Target, a probable LuxR-family transcriptional regulator from Actinomycetes: MLVAERETPAPYDLTVRELQIVTLLAVGASNPEIADALVVSRRTVSTHVEHILAKLAVASRAEVAALAAREGLRFIQRSAHSSL

Starting antibody Fv (chains numbered sequentially; H: marks heavy, L: light, and target residues have no prefix): VH: QVQLQESGPGLVKPSETLSLTCTVSGGSVSSRGNLWGWIRQPPGKGLEWIGSIAYNGRTRYNPSLKSRVTISVDTSKNQFSLKMNSMTAADTAVYYCARQSFSYNDDDDDDYVATFDYWGQGTLVTVSS VL: QSALTQPPSVSGAPGQRVAISCTGSSANIGRYGAVHWYQQLPRTAPKLLIYGNSNRPSGVPDRFSGSQSGTSASLVITGLQPEDEADYFCQSFDLSLLAYVFGTGTKVTVL

In silico complex, binder last:
Amino acid sequence: MLVAERETPAPYDLTVRELQIVTLLAVGASNPEIADALVVSRRTVSTHVEHILAKLAVASRAEVAALAAREGLRFIQRSAHSSL
Amino acid sequence: QVQLQESGPGLVKPSETLSLTCTVSGGSVSSRGNLWGWIRQPPGKGLEWIGSIAYNGRTRYNPSLKSRVTISVDTSKNQFSLKMNSMTAADTAVYYCARQSFSYNDDDDDDYVATFDYWGQGTLVTVSS
Amino acid sequence: QSALTQPPSVSGAPGQRVAISCTGSSANIGRYGAVHWYQQLPRTAPKLLIYGNSNRPSGVPDRFSGSQSGTSASLVITGLQPEDEADYFCQSFDLSLLAYVFGTGTKVTVL
């Protein structure tokens, strides 16, 4: 499992989990698809999406995707044993 | 039902600061599925988005106004507010507060972009000596 | 320069069809930008009329319809009625500005 090597905070105070979800939203993943990819419930995904909307101050999944594409918001996954 | 009502002075002197408050009833500014916005309309003209705020205090502002605008939320009073510095005659307008809400369908890819679905009645702010 | 341009006015007789265009750019209409429409009756606040290009909120008559193609959107009113006399605004999210933008507005006059 990739863990970020940098100690800098994710943009917009996104958590690692939230940045993972943003990355999947940016490629058009649905909540069920995100839930499957992250091995969580659909309700958990919906809760994260709501937090993401507030942290980005946008009001829709499409706006999250547009913002992510424009600003390069991506979770970068590296295969490494990382202390964190 | 959600209702929004603007309050504040109707007259502001040039170079001074406008301060408006929007009181929300029938809903909560703490709702995580909403943003709360300010929009203005000069008399006889179109609509201009000023900015929006989420329950956690995060904001997005119209870049043309960003240097002069502060929006804040007070969850204990169920209100959000606008301050706009350095007012000029060009800022004379009706100021609206509005809710932005969204919905989407998890069962397929149908994703609704949130819109300004509830508006206050508006308050005229005149900038004059 | 407005990001979304509309004709200043359109008119029609009762029962006729009128169409209102909303012209934008790839930054604000298209893949990432759905278009919403608002009706503003005289001396009132705007009211949401169409969202997500073509969806009607509950209570909006089906004679109002919206569509989007390329970097433009259209609001069509069929069976025009006297109460439709109002200003109409399109609205989208502009990726370049990271801002919500409204169209220049169209006054509909019922003859």

All structures and effects below were computed by comparing predicted interfaces, and none was measured.

## Round 1

H:D106→I in CDR-H3 and L:Y32→V in CDR-L1 made the modelled interaction much weaker. H:D106 had grazed R42, and L:Y32 had rested against A65. The variant could not be placed reliably on the target, so its contacts offer no explanation. The starting design was kept.

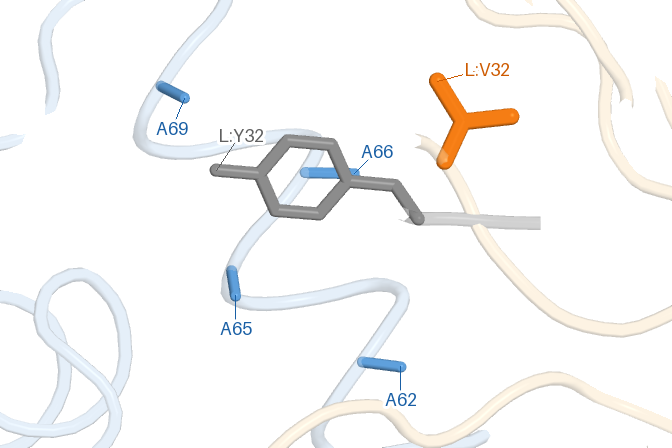
L:Y32→V is laid onto the earlier pose near A62, A65, A66 and A69, with the old side chain gray, the new one orange and target residues blue. Each close-up shows one of several predicted models, with close polar atoms joined by dashes; the discussion ignores those that don't recur across predictions.

## Round 2

With H:S103→H in CDR-H3 and L:Y100→H in CDR-L3, predicted affinity rose. H:103 made no consistent contact in either form. L:Y100 had packed against and hydrogen-bonded to E63, whereas the smaller histidine only brushed A59 and E63. H:F102 gained packing on A54, but hydrogen bonds to S46, A57 and R70 disappeared, so the contacts do not readily explain the gain. This became the best design so far.

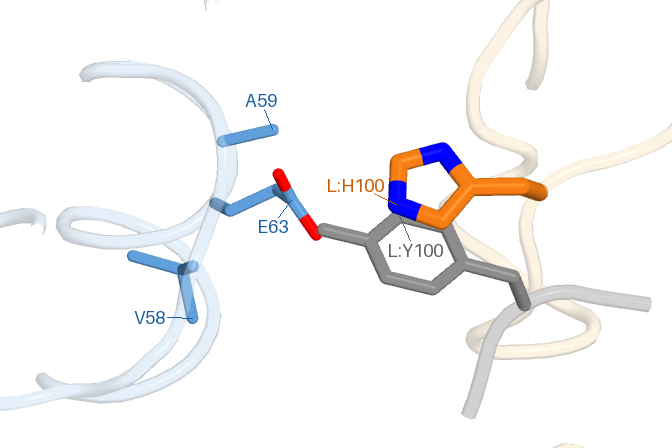
L:Y100→H is shown beside V58, A59 and E63.

## Round 3

L:F93→R and L:H100→R, both in CDR-L3, had a negative predicted effect. L:R93 still lay against E63, and L:R100 hydrogen-bonded to the A57 backbone. H:Y112 gained contacts with S46 and V49, but heavy-chain packing on A54, A57 and V58 was lost. Two long, charged side chains may have unsettled the fit over this nonpolar patch. Neither was kept.

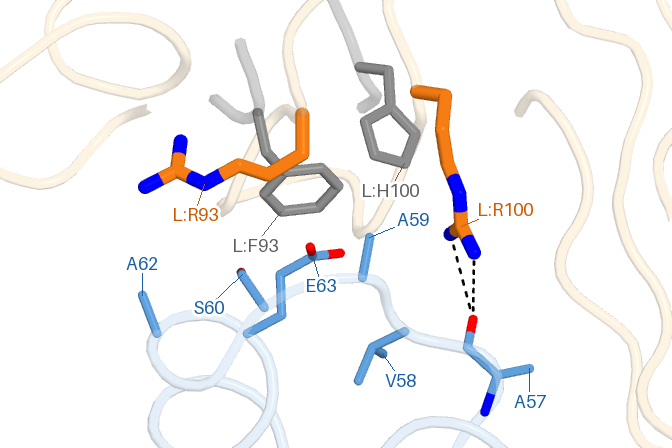
L:H100→R and L:F93→R appear with A57, V58, A59, S60, A62 and E63.

## Round 4

After H:R32→G in CDR-H1 and H:N56→S in CDR-H2, computed binding went down sharply. Glycine gave up the arginine's light contact with H51, A54 and K55. H:N56 had hydrogen-bonded to the K55 backbone, which the shorter serine scarcely reached. Lost reach at either position could be responsible, and the pair was dropped.

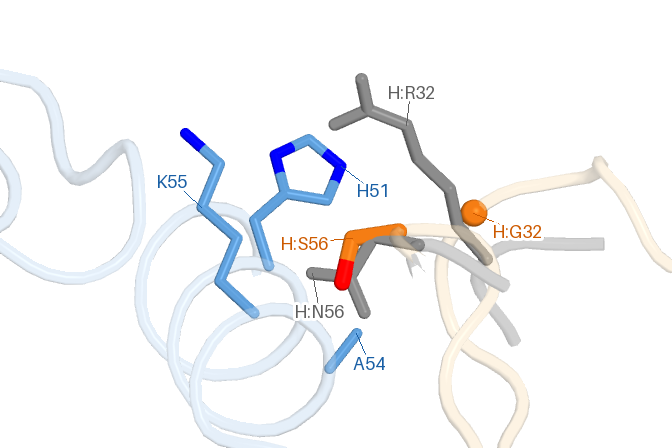
H:N56→S and H:R32→G are drawn near H51, A54 and K55.

## Round 5

Two CDR-H3 substitutions, H:Y104→Q and H:D111→N, lowered predicted affinity. Glutamine hydrogen-bonded to S46, where tyrosine no longer held a contact. H:D111 had packed against V49 and R61 and formed a salt bridge with R61, all of which the neutral asparagine lost. The missing charge pair is a plausible cause. The round 2 design stayed in place.

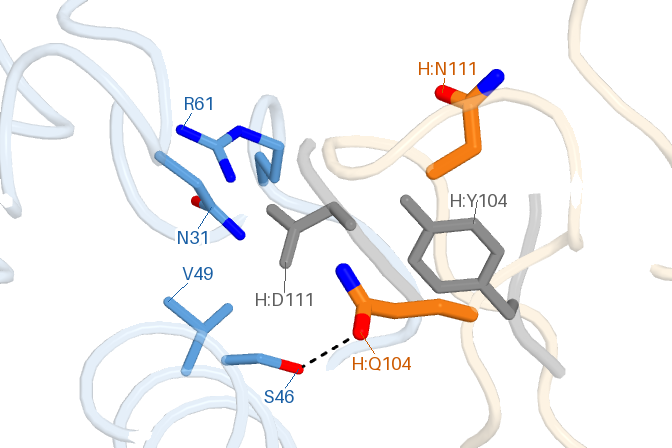
H:D111→N and H:Y104→Q are shown with N31, S46, V49 and R61.

## Round 6

H:Y104→Q in CDR-H3, now paired with L:F93→Y in CDR-L3, made the modelled interaction stronger. Glutamine again bonded to S46. L:Y93 preserved the ring's packing on E63, added a hydrogen bond to it and reached A59. A hydroxyl suits a ring already lying beside a carboxylate.

The pose shifted, bringing H:R32 against H51 and K55 and moving H:L35 from V58 to A54. Since H:Y104→Q featured in both rounds, the contrast with round 5 points to its partners. Both substitutions were carried forward.

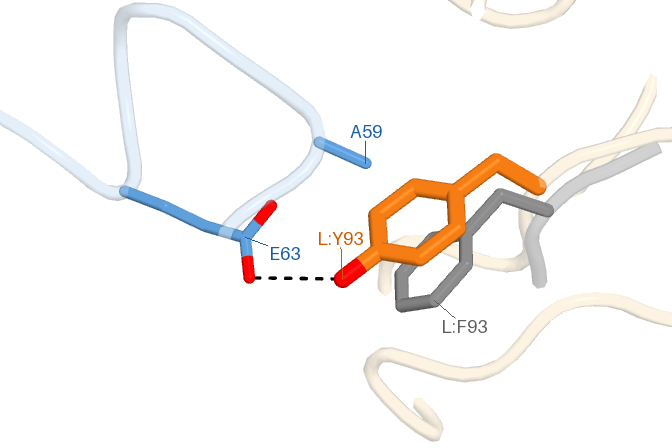
L:F93→Y is shown by A59 and E63, with the old binder laid onto the new pose.

## Round 7

The predicted effect of H:L35→K in CDR-H1 with H:T59→V in CDR-H2 was strongly negative. H:L35 had covered A54 and A57, while H:T59 only skimmed A57. No dependable pose emerged. Placing a charge against two alanines is probably costly, although the valine may also have contributed. Both were discarded.

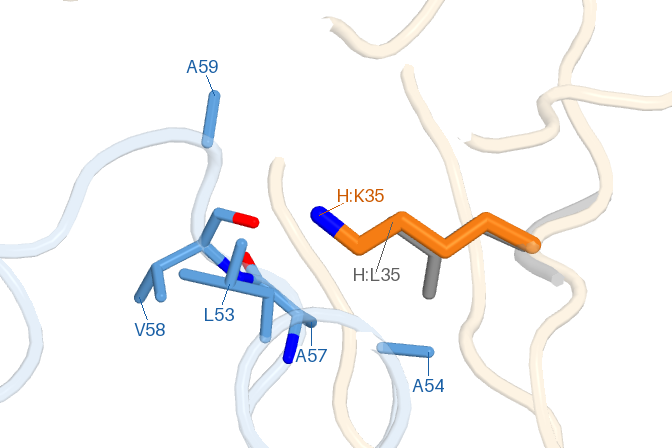
H:L35→K is laid onto the earlier pose among L53, A54, A57, V58 and A59.

## Round 8

Predicted affinity fell steeply with H:G33→P in CDR-H1 and H:R60→K in CDR-H2. Lysine retained the arginine's packing on A57 and salt bridge with E63, but lost its hydrogen bond to the A57 backbone and sat near the like charge of R70. Proline, like glycine, made only glancing contact, yet neighbouring H:R32 came away from H51 and K55. A stiffened loop or the loss of arginine's branched hydrogen-bonding tip could account for the result. Neither was adopted.

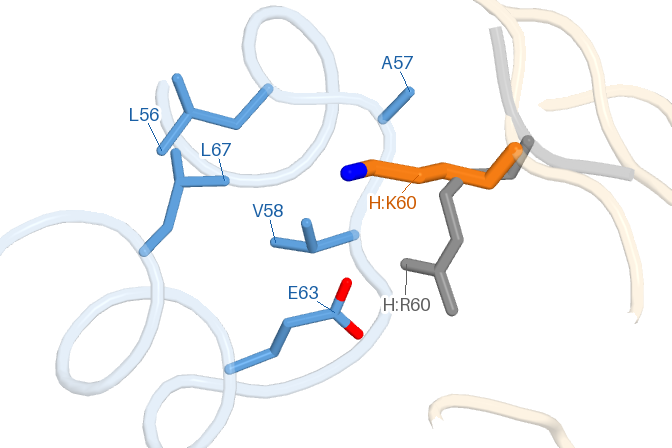
H:R60→K appears with L56, A57, V58, E63 and L67.

## Round 9

Computed binding went down when H:N34→I in CDR-H1 accompanied H:D110→N in CDR-H3. H:34 just brushed A54 in both forms. H:N110 still packed on S30 and R61 and bonded to the N31 backbone, but its own backbone no longer bonded to R61. Removing a negative charge beside that arginine may have mattered, and H:R32 also left K55. The round 6 design was retained.

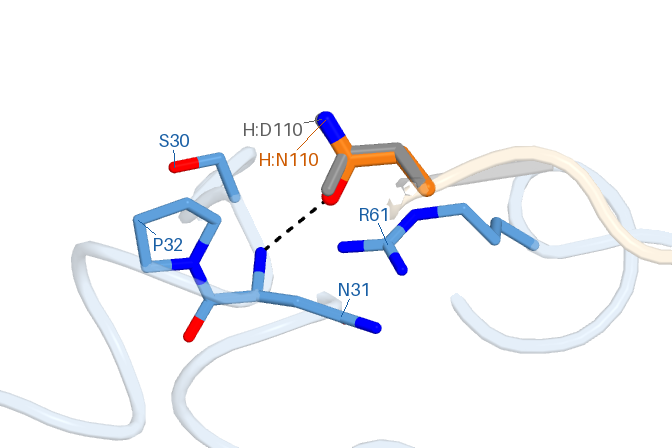
H:D110→N is drawn beside S30, N31, P32 and R61.

## Round 10

H:R58→I in CDR-H2 and H:D109→Y in CDR-H3 left the modelled interaction far weaker. H:R58 had hydrogen-bonded to Y12 and the L56 backbone while lying against Y12, L56, A57 and L67. Isoleucine, with no polar side-chain group, kept only the Y12 packing, and H:R60 lost its salt bridge with E63. H:109 remained at the fringe of N31. The visible damage centred on CDR-H2, though the tyrosine cannot be cleared. The pair was rejected.

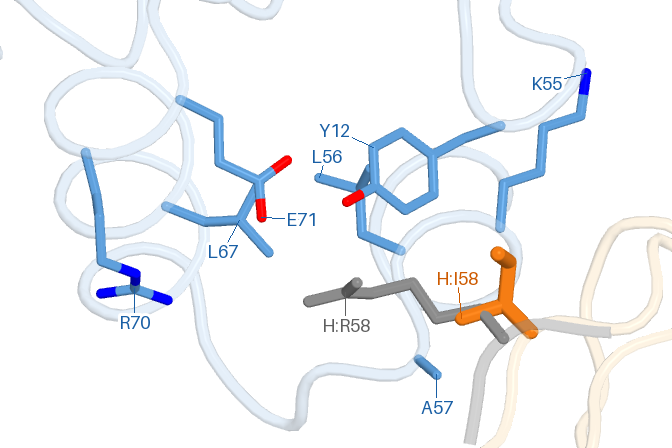
H:R58→I is shown with Y12, K55, L56, A57, L67, R70 and E71.

## Round 11

For H:F102→L and H:Y112→N, both in CDR-H3, the predicted effect was negative. H:F102 had spanned E50, L53 and A54, but leucine reached only E50. H:N112 preserved the tyrosine's hydrogen bonds to N31 and S46, yet of its packing on S46, V49, E50 and L53, only V49 remained. The pose shifted too. Shrinking both residues uncovered L53, suggesting that this helix needs nonpolar bulk against it. Both rings stayed.

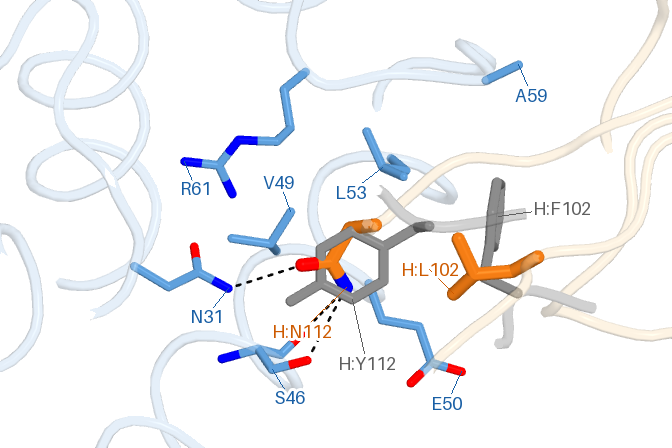
H:Y112→N and H:F102→L are shown among N31, S46, V49, E50, L53, A59 and R61.

## Round 12

H:Y55→R in CDR-H2 together with L:L95→I in CDR-L3 brought a large fall in predicted affinity. H:Y55 had hydrogen-bonded to D13 and packed against D13 and K55. Arginine formed a salt bridge with D13, but gave up the packing and put a positive charge near K55. A neutral ring may suit such mixed charges better. L:I95 lost a faint contact with S60, and L:L98 slipped off E63. Neither substitution was kept.

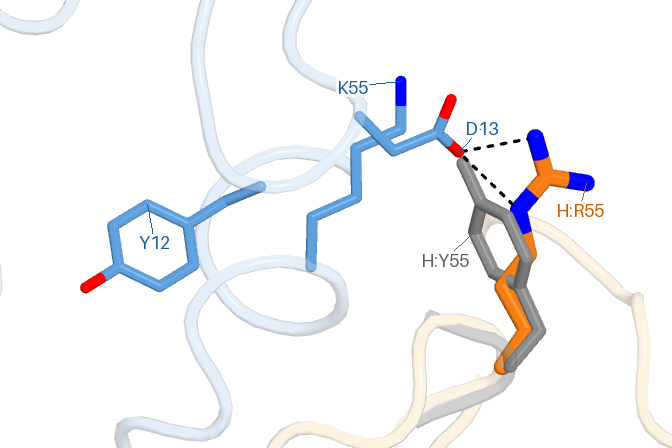
H:Y55→R appears beside Y12, D13 and K55.

## Round 13

Computed binding was essentially unchanged by L:L95→Y and L:L98→S in CDR-L3. Tyrosine turned a faint contact with S60 into a hydrogen bond and packed on E63, while serine surrendered the E63 packing of L:L98. Gain and loss may have cancelled. The best design so far stayed as it was.

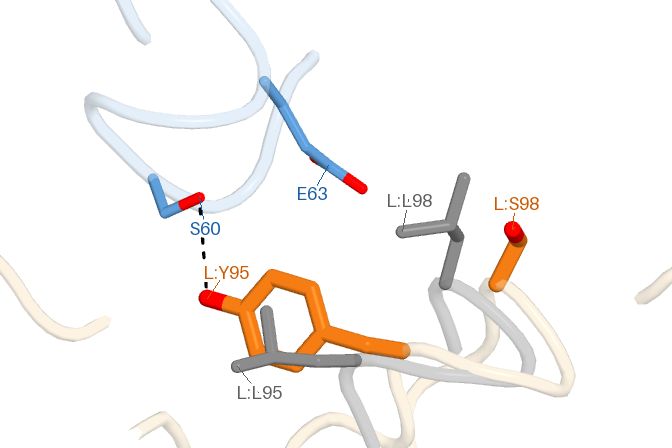
L:L95→Y and L:L98→S are drawn with S60 and E63.

## Round 14

Combining H:Y55→T in CDR-H2 with H:D110→N in CDR-H3 had a strongly negative predicted effect. The short threonine lost the tyrosine's hold on D13 and K55. H:N110 kept the aspartate's contacts this time and added a hydrogen bond to R61. The drop exceeded that of round 9, which shared H:D110→N, suggesting that the H:Y55 ring matters. The variant was set aside.

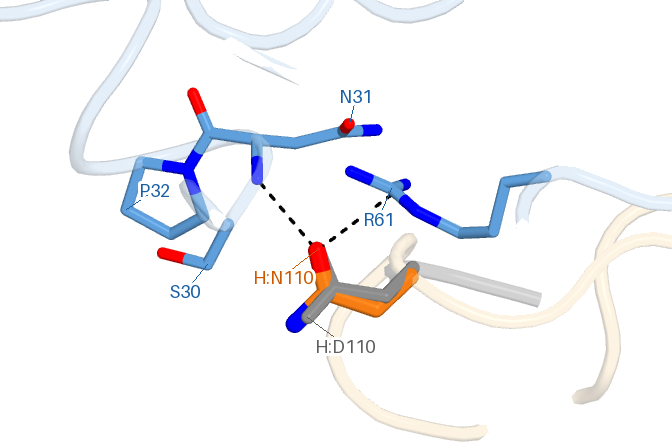
H:D110→N is shown near S30, N31, P32 and R61.

## Round 15

With H:N34→Q in CDR-H1 and H:Y112→L in CDR-H3, predicted affinity held about level. H:34 still only grazed A54. Leucine lost the tyrosine's hydrogen bonds to N31 and S46 but maintained packing on V49, E50 and L53. Set beside round 11, this hints that covering the helix matters more than those bonds, although new contacts, including a salt bridge from H:R58 to E71, may have compensated. The pair was not carried forward.

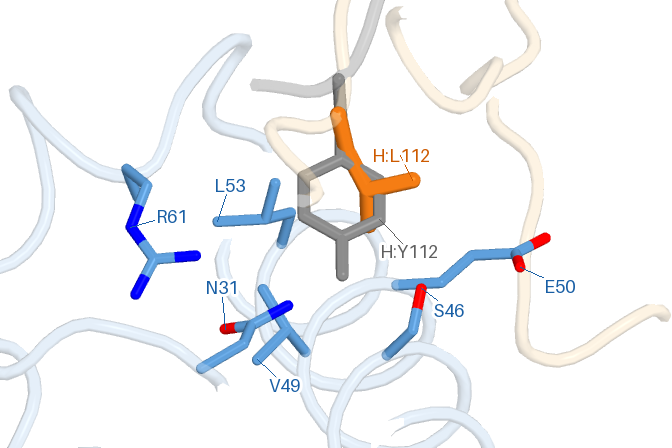
H:Y112→L appears with N31, S46, V49, E50, L53 and R61.

## Round 16

L:G30→D and L:Y32→T in CDR-L1 sent computed binding up. Neither position touched the target consistently before or after, and the only new contact was a hydrogen bond from the H:D107 backbone to S46. Any influence was presumably indirect, and the contacts leave it unexplained. This became the best design so far.

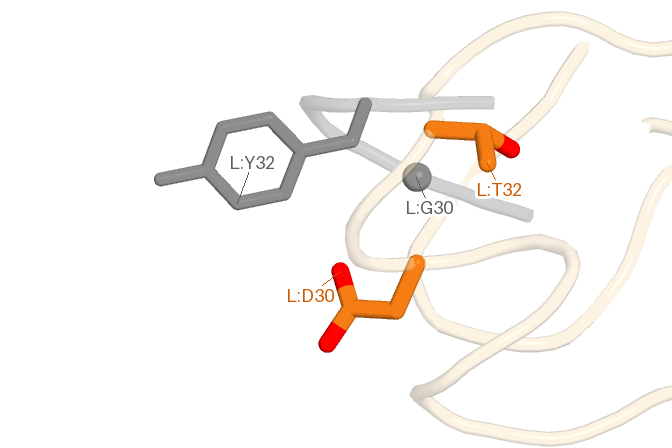
L:G30→D and L:Y32→T are shown, with no target residue close enough to be drawn.

## Round 17

The modelled interaction became much weaker with H:N56→D in CDR-H2 and L:Y93→R in CDR-L3. H:N56 had packed on Y12 and hydrogen-bonded to the Y12 and K55 backbones. Aspartate lost these contacts, perhaps because it cannot donate to backbone carbonyls and lay near the negative D13. L:R93 stayed against A59 but traded the tyrosine's packing and hydrogen bond at E63 for a salt bridge. As in round 12, a new charge pair did not ensure a gain. Both were dropped.

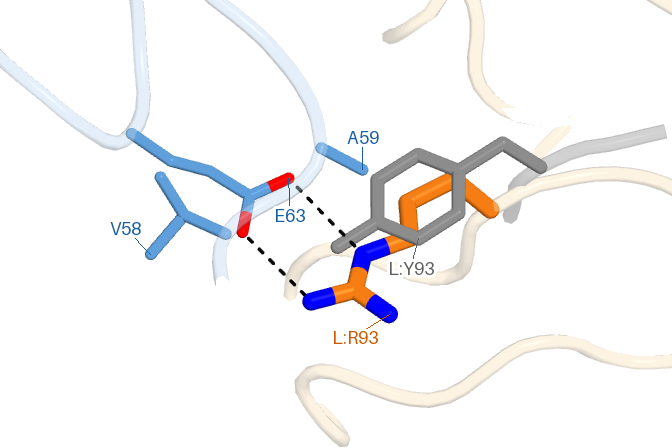
L:Y93→R is drawn beside V58, A59 and E63.

## Round 18

H:R58→S in CDR-H2 and H:D107→T in CDR-H3 had a roughly neutral predicted effect. Serine replaced the arginine's contacts at Y12, L56 and A57 with a hydrogen bond to the K55 backbone. Threonine lost the aspartate's salt bridge with R43 and backbone bond to S46. The contacts do not explain why so much loss was tolerated. Arginine thus seems dispensable at H:58, and round 10 may instead reflect isoleucine's branched, nonpolar side chain or the accompanying H:D109→Y. The variant was not adopted.

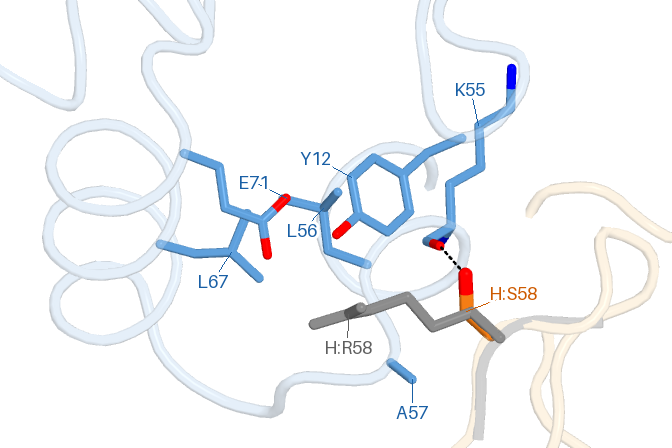
H:R58→S is shown with Y12, K55, L56, A57, L67 and E71.

## The resulting design

The best design overall came from round 16: VH: QVQLQESGPGLVKPSETLSLTCTVSGGSVSSRGNLWGWIRQPPGKGLEWIGSIAYNGRTRYNPSLKSRVTISVDTSKNQFSLKMNSMTAADTAVYYCARQSFHQNDDDDDDYVATFDYWGQGTLVTVSS VL: QSALTQPPSVSGAPGQRVAISCTGSSANIDRTGAVHWYQQLPRTAPKLLIYGNSNRPSGVPDRFSGSQSGTSASLVITGLQPEDEADYFCQSYDLSLLAHVFGTGTKVTVL

It carried H:S103→H, H:Y104→Q, L:G30→D, L:Y32→T, L:F93→Y and L:Y100→H. Its predicted affinity was far above that of the start, and its interface was modelled with confidence.

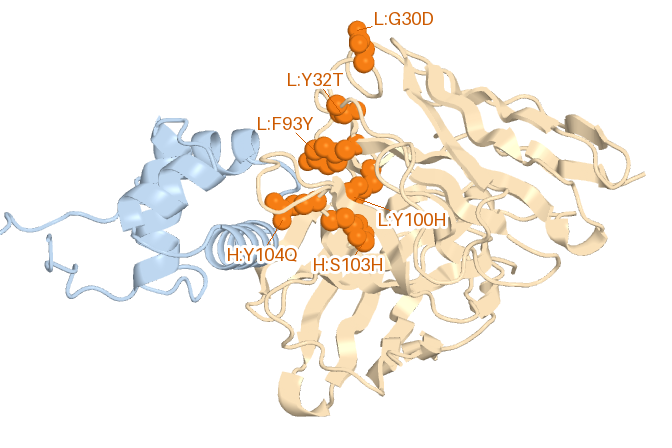
The whole final complex is shown with the target pale blue, the binder pale orange and side chains that differ from the start as orange spheres.

## What this target wants

Because substitutions came in pairs, preferences at single positions remain inferences. The predictions favor nonpolar cover over V49, L53, A54 and A57, supplied by H:L35, H:F102 and tyrosine or leucine at H:112. Along Y12, D13 and K55 through A57, they favor a ring at H:55 and hydrogen-bond donors such as H:N56 and H:R60, while H:58 accepted arginine or serine.

Near R61 they favor keeping H:D110 and H:D111. H:D108 and H:D107 paired with R42 and R43, though the latter pairing appeared dispensable. Neutral hydrogen-bonding residues suited S46 and E63, in the form of H:Q104 and L:Y93.

The predictions argue against placing charge on the alanine patch, shrinking both CDR-H3 rings together, shortening H:N56 or making it acidic, and replacing the ring at H:55 or L:93 with arginine, even where a salt bridge results.